# Fitting a minibinder to the exposed strands of an FMN-binding protein

An exposed β-sheet poses a mixed chemical problem. Its edge offers backbone hydrogen bonds, its face carries greasy and aromatic side chains that can be shielded from water, and charged groups lie close by. Our target, an FMN-binding domain-containing protein from Gammaproteobacteria, presents all three to a 92-residue minibinder.

Target sequence: MYLVRDDSGELNKIILPIRGYGLWSTLYGFMALESDGNTVAGLGFYEHAETPGLGGEVDNPSWKAIWPGKQVFREDQVAIQVLKGAVPAGSTEKQWQVDGLSGATLTTKGVDNLVRYWMGDQGFKPLLENLRRGEA

Starting binder: RRLLEIILNAKDSPEETLYKMILAKNGGKSNVITIKELKEIRQEVADDIAKYDLSEEDLRKMKRNYNQLSVFLELLGSDDPDKVPIIEYIPN

The two are predicted to dock like this:
């Protein structure tokens, strides 16, 4: 994990390397969190071979722009999920829900799986907990 | 040539390779880097791609690291070339 501090030494962002299998390829990317270790600051993938116009829409700026402000954890558990379709307008859980990629169900599931894995107990959750305690 | 060797000879994760490129920019002495310097690292990777006759595998590695720098810069969220993020890498 990368800790990004401002020139006063205060934590600004946490940048987390993530990876997982989509439909056709391994997606390699980063998730950025705000200094609270819970609020998503952004998401981006730098390598994959998903189908252009379908799963390749992980690179679409409009889809990437839905990630900032989403919450990863709820009551100390991974709660963020990428839905199969759009987040319903009436949802009371929008802060933990991300629109899926239209027509790209398996790539969408792959992204959901990799995000939940890397934010969980097998990934960065223990390090994020230590960072919040000031022990990282 | 230094970045070329870091990327092509890396046995590290792509994330550790990125951190090594940052350190190499500052002679291995500082984890403090400007946005301008990060962009210069990325441009040097692009220049090496254009300069050397790389195999398909080596070209893929170089392009991966270029794209990785691009995503990292995007997530930093600043276009101020003089902004100085303090970047600390913590391995898993």
């Amino acid at each position: 994990m990368y800790l990004v501090r401002d020139d006063s030494g205060e934590l600004n962002k946490i940048i987390l390397p993530i990876r997982g299998y989509g439909l056709w390829s391994t997606l390699y990317g980063f998730m950025a969190l705000e200094s609270d270790g819970n609020t998503v600051a952004g998401l981006g993938f730098y390598e994959h071979a998903e189908t252009p116009g379908l799963g390749g829409e992980v690179d679409n700026p409009s889809w990437k722009a839905i990630w900032p402000g989403k919450q990863v954890f709820r009551e100390d558990q991974v709660a963020i999920q990428v839905l199969k379709g759009a987040v319903p307008a009436g949802s009371t859980e929008k802060q933990w829900q991300v629109d899926g990629l239209s027509g790209a169900t398996l790539t969408t599931k792959g992204v959901d799986n990799l995000v939940r894995y890397w934010m969980g107990d097998q990934g960065f959750k223990p390090l994020l907990e230590n960072l919040r305690r000031g022990e990282a | 040539r230094r970045l070329l060797e870091i990327i092509l000879n890396a046995k590290d994760s792509p994330e550790e390779t990125l951190y090594k490129m940052i350190l190499a920019k500052n002679g291995g002495k500082s984890n403090v880097i400007t946005i301008k310097e990060l962009k210069e690292i990325r441009q040097e990777v692009a220049d090496d791609i254009a300069k050397y006759d790389l195999s398909e595998e080596d070209l893929r590695k170089m392009k991966r690291n270029y794209n990785q720098l691009s995503v990292f810069l995007e997530l930093l969220g600043s276009d101020d070339p003089d902004k100085v993020p303090i970047i600390e890498y913590i391995p898993n």

The binder's second strand pairs with target Met1, Leu3 and Arg5. Its fourth helix lies across target Ile15, Phe30 and Tyr46, while its second helix meets target Tyr2. Every structure and every effect on binding described here comes from computation, not experiment.

Each step makes one mutation in the running best, initially the starting design.

## Step 1: D82N

Binder Asp82 sits in a loop, with no stable contact to the target. As asparagine, it leaves predicted binding about the same. Asn82 finds no partner either, so the lost charge probably matters little.

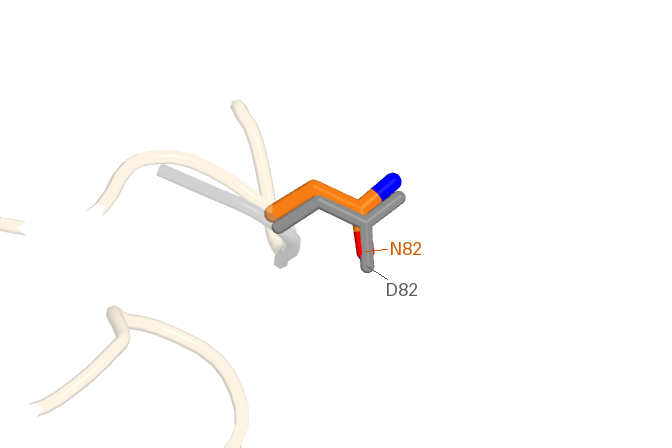
D82N, with no target residue near enough to draw; close-ups show the old side chain in gray, the new in orange and target residues in blue. Here and below, any dashes link polar atoms that lie close in one sampled model; some don't hold up in repeat predictions, and the text doesn't count them.

## Step 2: Y89W

On the binder's second strand, Tyr89 rests against target Tyr2. Predicted binding holds level with tryptophan. The larger ring also reaches target Met1 and Pro17, but the extra coverage brings no evident benefit.

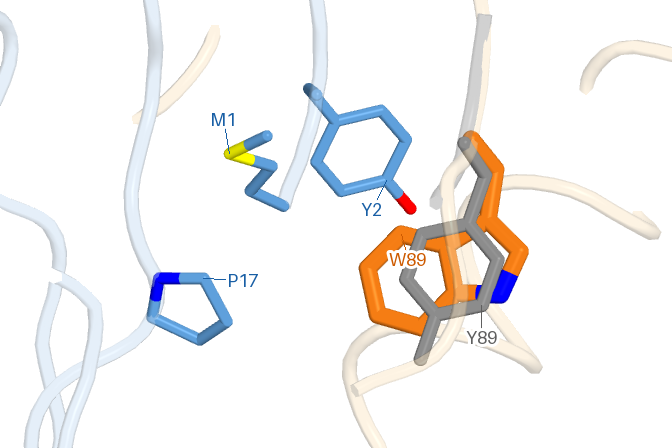
Y89W beside target Met1, Tyr2 and Pro17.

## Step 3: L75F

Leu75, on the binder's fourth helix, nestles among target Phe30, Ala32, Gly42 and Leu43. Phenylalanine makes no real difference to predicted binding. It adds target Ile15, while binder Phe72 and Leu76 let go of target Phe30 and Ile15 respectively, so gains and losses may cancel.

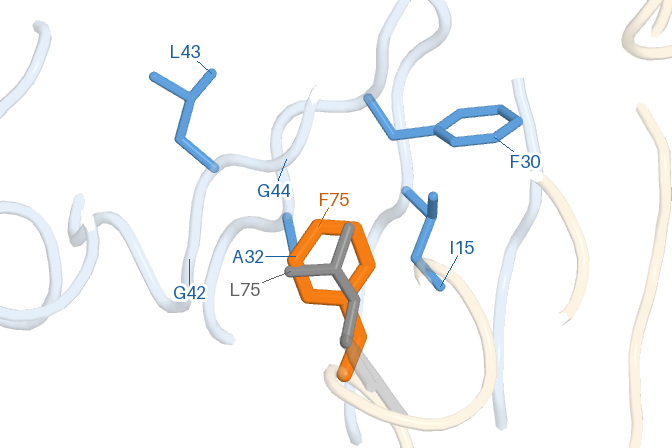
L75F amid target Ile15, Phe30, Ala32, Gly42, Leu43 and Gly44.

## Step 4: L75M

Methionine now replaces the same leucine in that hydrophobic patch. Predicted binding is essentially unchanged. Met75 touches the same target residues as phenylalanine, suggesting that the patch accepts greasy side chains of several shapes.

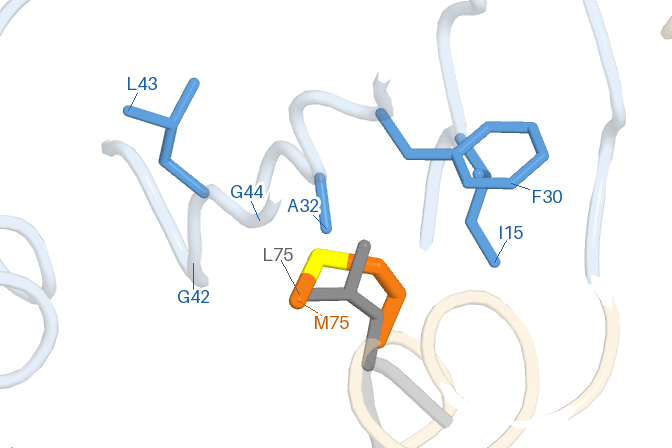
L75M with target Ile15, Phe30, Ala32, Gly42, Leu43 and Gly44.

## Step 5: L76E

Next along the helix, binder Leu76 contacts target Val4 and Ile15. With glutamate, predicted binding stays much as it was. Glu76 keeps Val4, loses Ile15 and hydrogen-bonds through its backbone to target Lys13. The position may be exposed enough to tolerate a charge.

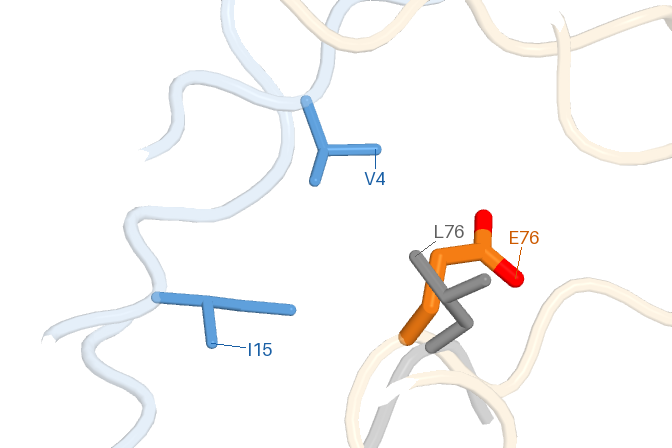
L76E near target Val4 and Ile15.

## Step 6: E88L

Binder Glu88 pairs backbone to backbone with target Leu3 and also packs against it. Leucine gives comparable predicted binding. The packing goes but the backbone bond survives, as it can without help from a particular side chain.

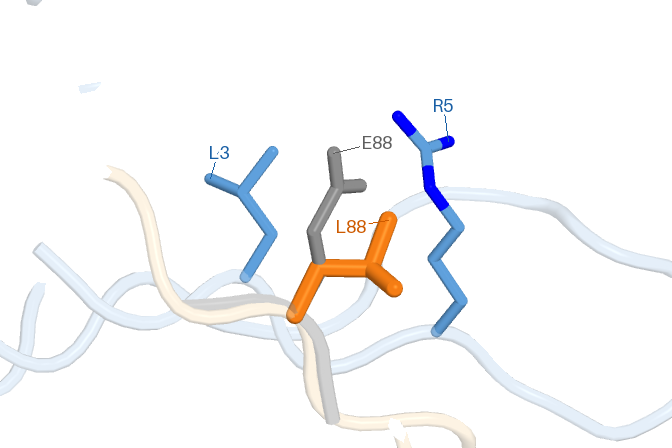
E88L opposite target Leu3 and Arg5.

## Step 7: E74Q

From the binder's fourth helix, Glu74 forms a salt bridge with target Lys64. Predicted binding scarcely moves with glutamine. Gln74 hydrogen-bonds to the same lysine, so a neutral polar partner seems sufficient.

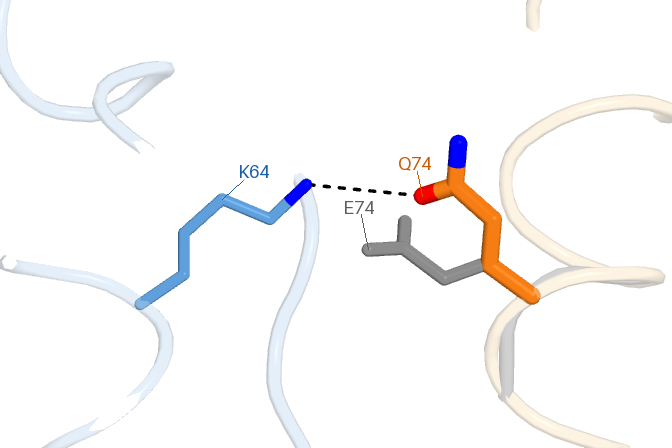
E74Q next to target Lys64.

## Step 8: E88F

Phenylalanine takes the place of binder Glu88, the strand partner of target Leu3. The result is similar predicted binding. Phe88 packs against Leu3, but the backbone bond there disappears, as does the one from binder Ile86 to target Arg5. The contacts do not explain why this costs so little.

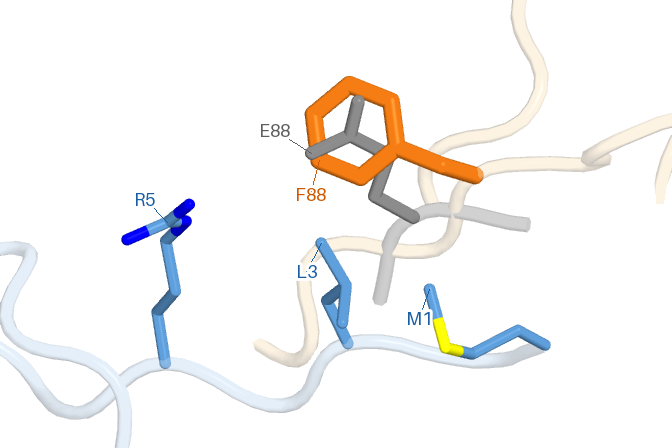
E88F alongside target Met1, Leu3 and Arg5.

## Step 9: N92H

The binder's last residue, Asn92, only grazes target Trp118, Phe124 and Leu127. Histidine leaves predicted binding where it was. It lies against target Trp118, Gly123 and Phe124 and hydrogen-bonds to the backbone of Gln122, but a chain end may be too mobile to profit.

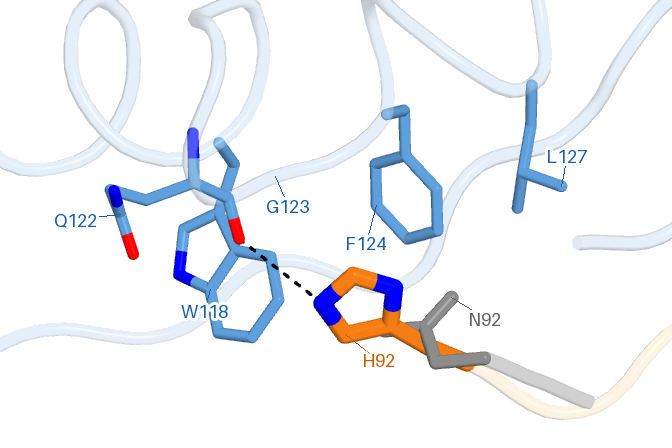
N92H by target Trp118, Gln122, Gly123, Phe124 and Leu127.

## Step 10: E16K

Glu16, in the binder's second helix, brushes target Tyr2. Reversing its charge has no appreciable effect on predicted binding. Lys16 makes no lasting target contact and probably faces solvent.

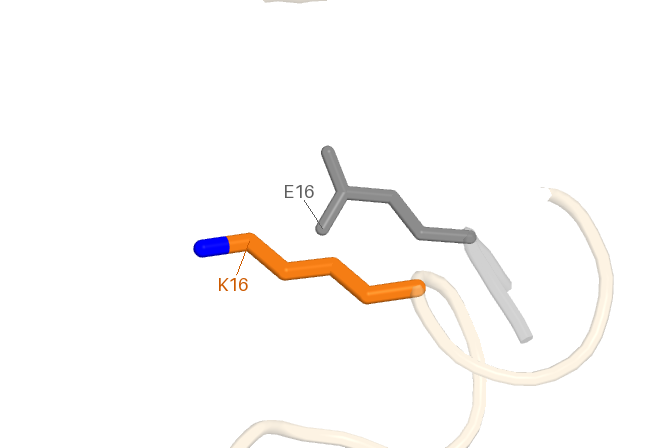
E16K, with no target residue within drawing range.

## Step 11: S13H

Binder Ser13, in a loop, makes only glancing contact with target Arg19. Predicted binding is no different to speak of with histidine. The ring settles on no target residue, which likely explains the indifference.

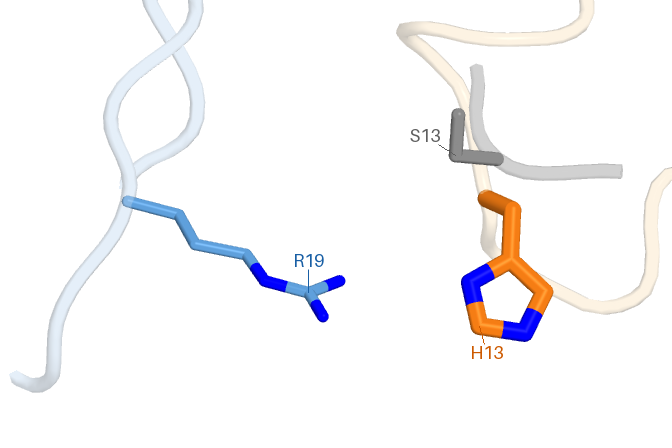
S13H near target Arg19.

## Step 12: F72M

Phe72, on the binder's fourth helix, spans target Tyr2, Ile15 and Phe30. With methionine, predicted binding remains level. Met72 reaches the same residues, suggesting that hydrophobic bulk can serve here without an aromatic ring.

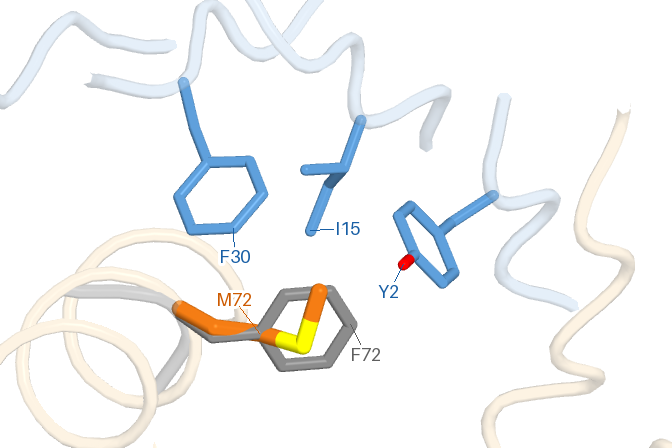
F72M against target Tyr2, Ile15 and Phe30.

## Step 13: E88D

This mutation shortens binder Glu88, which lies against target Leu3, to aspartate. Predicted binding is little altered. Asp88 keeps the backbone bond, gives up the packing and forms a salt bridge with target Arg5. Since acidic, aliphatic and aromatic residues fare alike, this side chain appears to count for little.

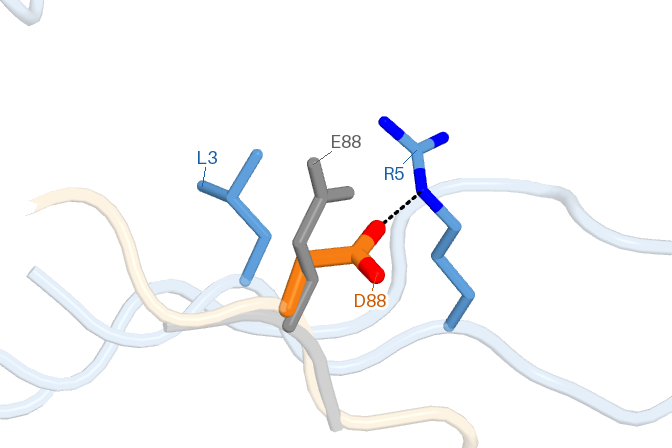
E88D facing target Leu3 and Arg5.

## Step 14: Q68M

Binder Gln68 extends from the fourth helix onto target Phe30 and Tyr46. Methionine makes predicted binding stronger, and Q68M is carried forward as the running best.

Met68 touches the same two rings, so the likely gain is in chemistry. A glutamine amide gives up hydrogen bonds to water when it is buried, whereas methionine's polarizable thioether suits aromatic surfaces. Shifts elsewhere may contribute: binder Leu75 reaches target Ile15, and binder Glu88 forms a salt bridge with target Arg5.

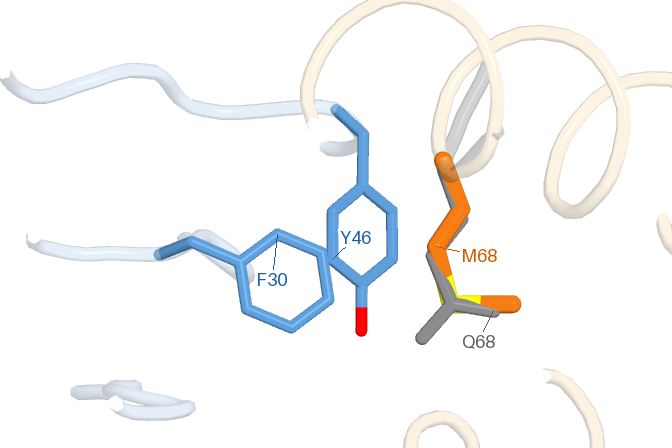
Q68M against target Phe30 and Tyr46.

## Step 15: L18V

In the second helix of the Q68M binder, Leu18 leans on target Tyr2. Valine yields about the same predicted binding, so leucine stays. Val18 still reaches Tyr2, and the shorter side chain is apparently enough.

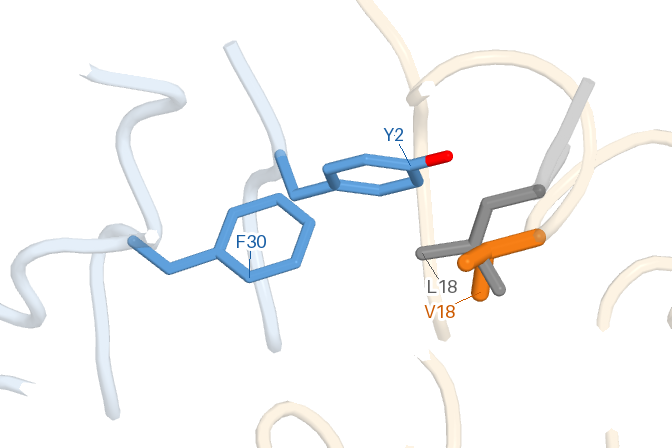
L18V with target Tyr2 and Phe30.

## Step 16: P85F

Pro85, on the binder's second strand, hardly reaches target Val4 and Arg5. With phenylalanine added to the Q68M design, predicted binding is much stronger, and this becomes the running best.

Phe85 packs against target Val4. Its neighbors engage too, with binder Ile87 on Val4 and binder Val84 on target Asp7, although binder Tyr19 and Phe72 lose target Tyr2 and Phe30 respectively. The ring probably buries more of Val4, and removing proline's backbone constraint may let the strand settle. This single mutation cannot separate the two effects.

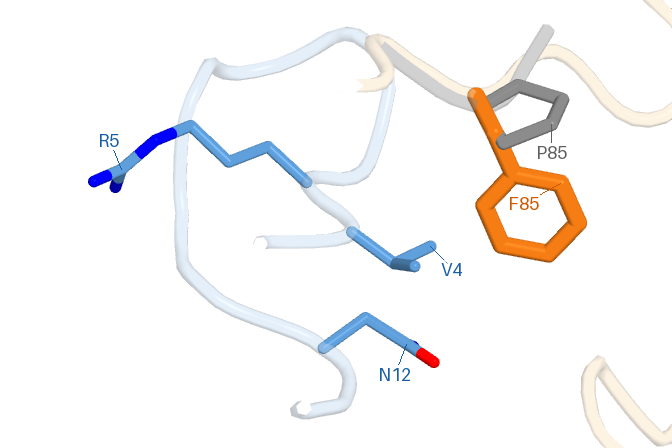
P85F near target Val4, Arg5 and Asn12.

## The resulting design

The best design overall is Q68M/P85F. Its modelled interface is confident, and its predicted binding is much stronger than that of the start.

Final binder: RRLLEIILNAKDSPEETLYKMILAKNGGKSNVITIKELKEIRQEVADDIAKYDLSEEDLRKMKRNYNMLSVFLELLGSDDPDKVFIIEYIPN

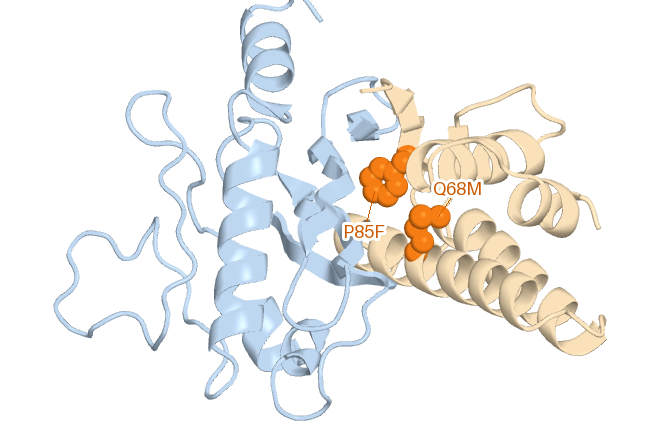
The final complex, with the target in pale blue, the binder in pale orange and the Q68M/P85F side chains as orange spheres.

## What this target wants

The predictions favor a paired strand beside a broad hydrophobic contact. Binder Ile86, Glu88 and Ile90 bond to the backbone of target Arg5, Leu3 and Met1, while Phe85 and Ile87 cover target Val4. At binder position 85, a large hydrophobic residue is preferred to proline.

On the fourth helix, the predictions favor methionine over glutamine at position 68, against target Phe30 and Tyr46. Binder Val71, Phe72 and Leu75 extend this greasy surface, with methionine tolerated at 72 or 75 and phenylalanine at 75.

Around that core, binder Glu15, Arg60 and Arg64, and Glu74 form modelled salt bridges with target Arg19, Glu47 and Lys64 respectively. Only Glu74 is varied here, and its charge seems dispensable.

The things to avoid, by these predictions, are proline at 85, a polar amide at 68, and counting on extra contacts alone: those gained at binder positions 75, 89 and 92 leave predicted binding unchanged.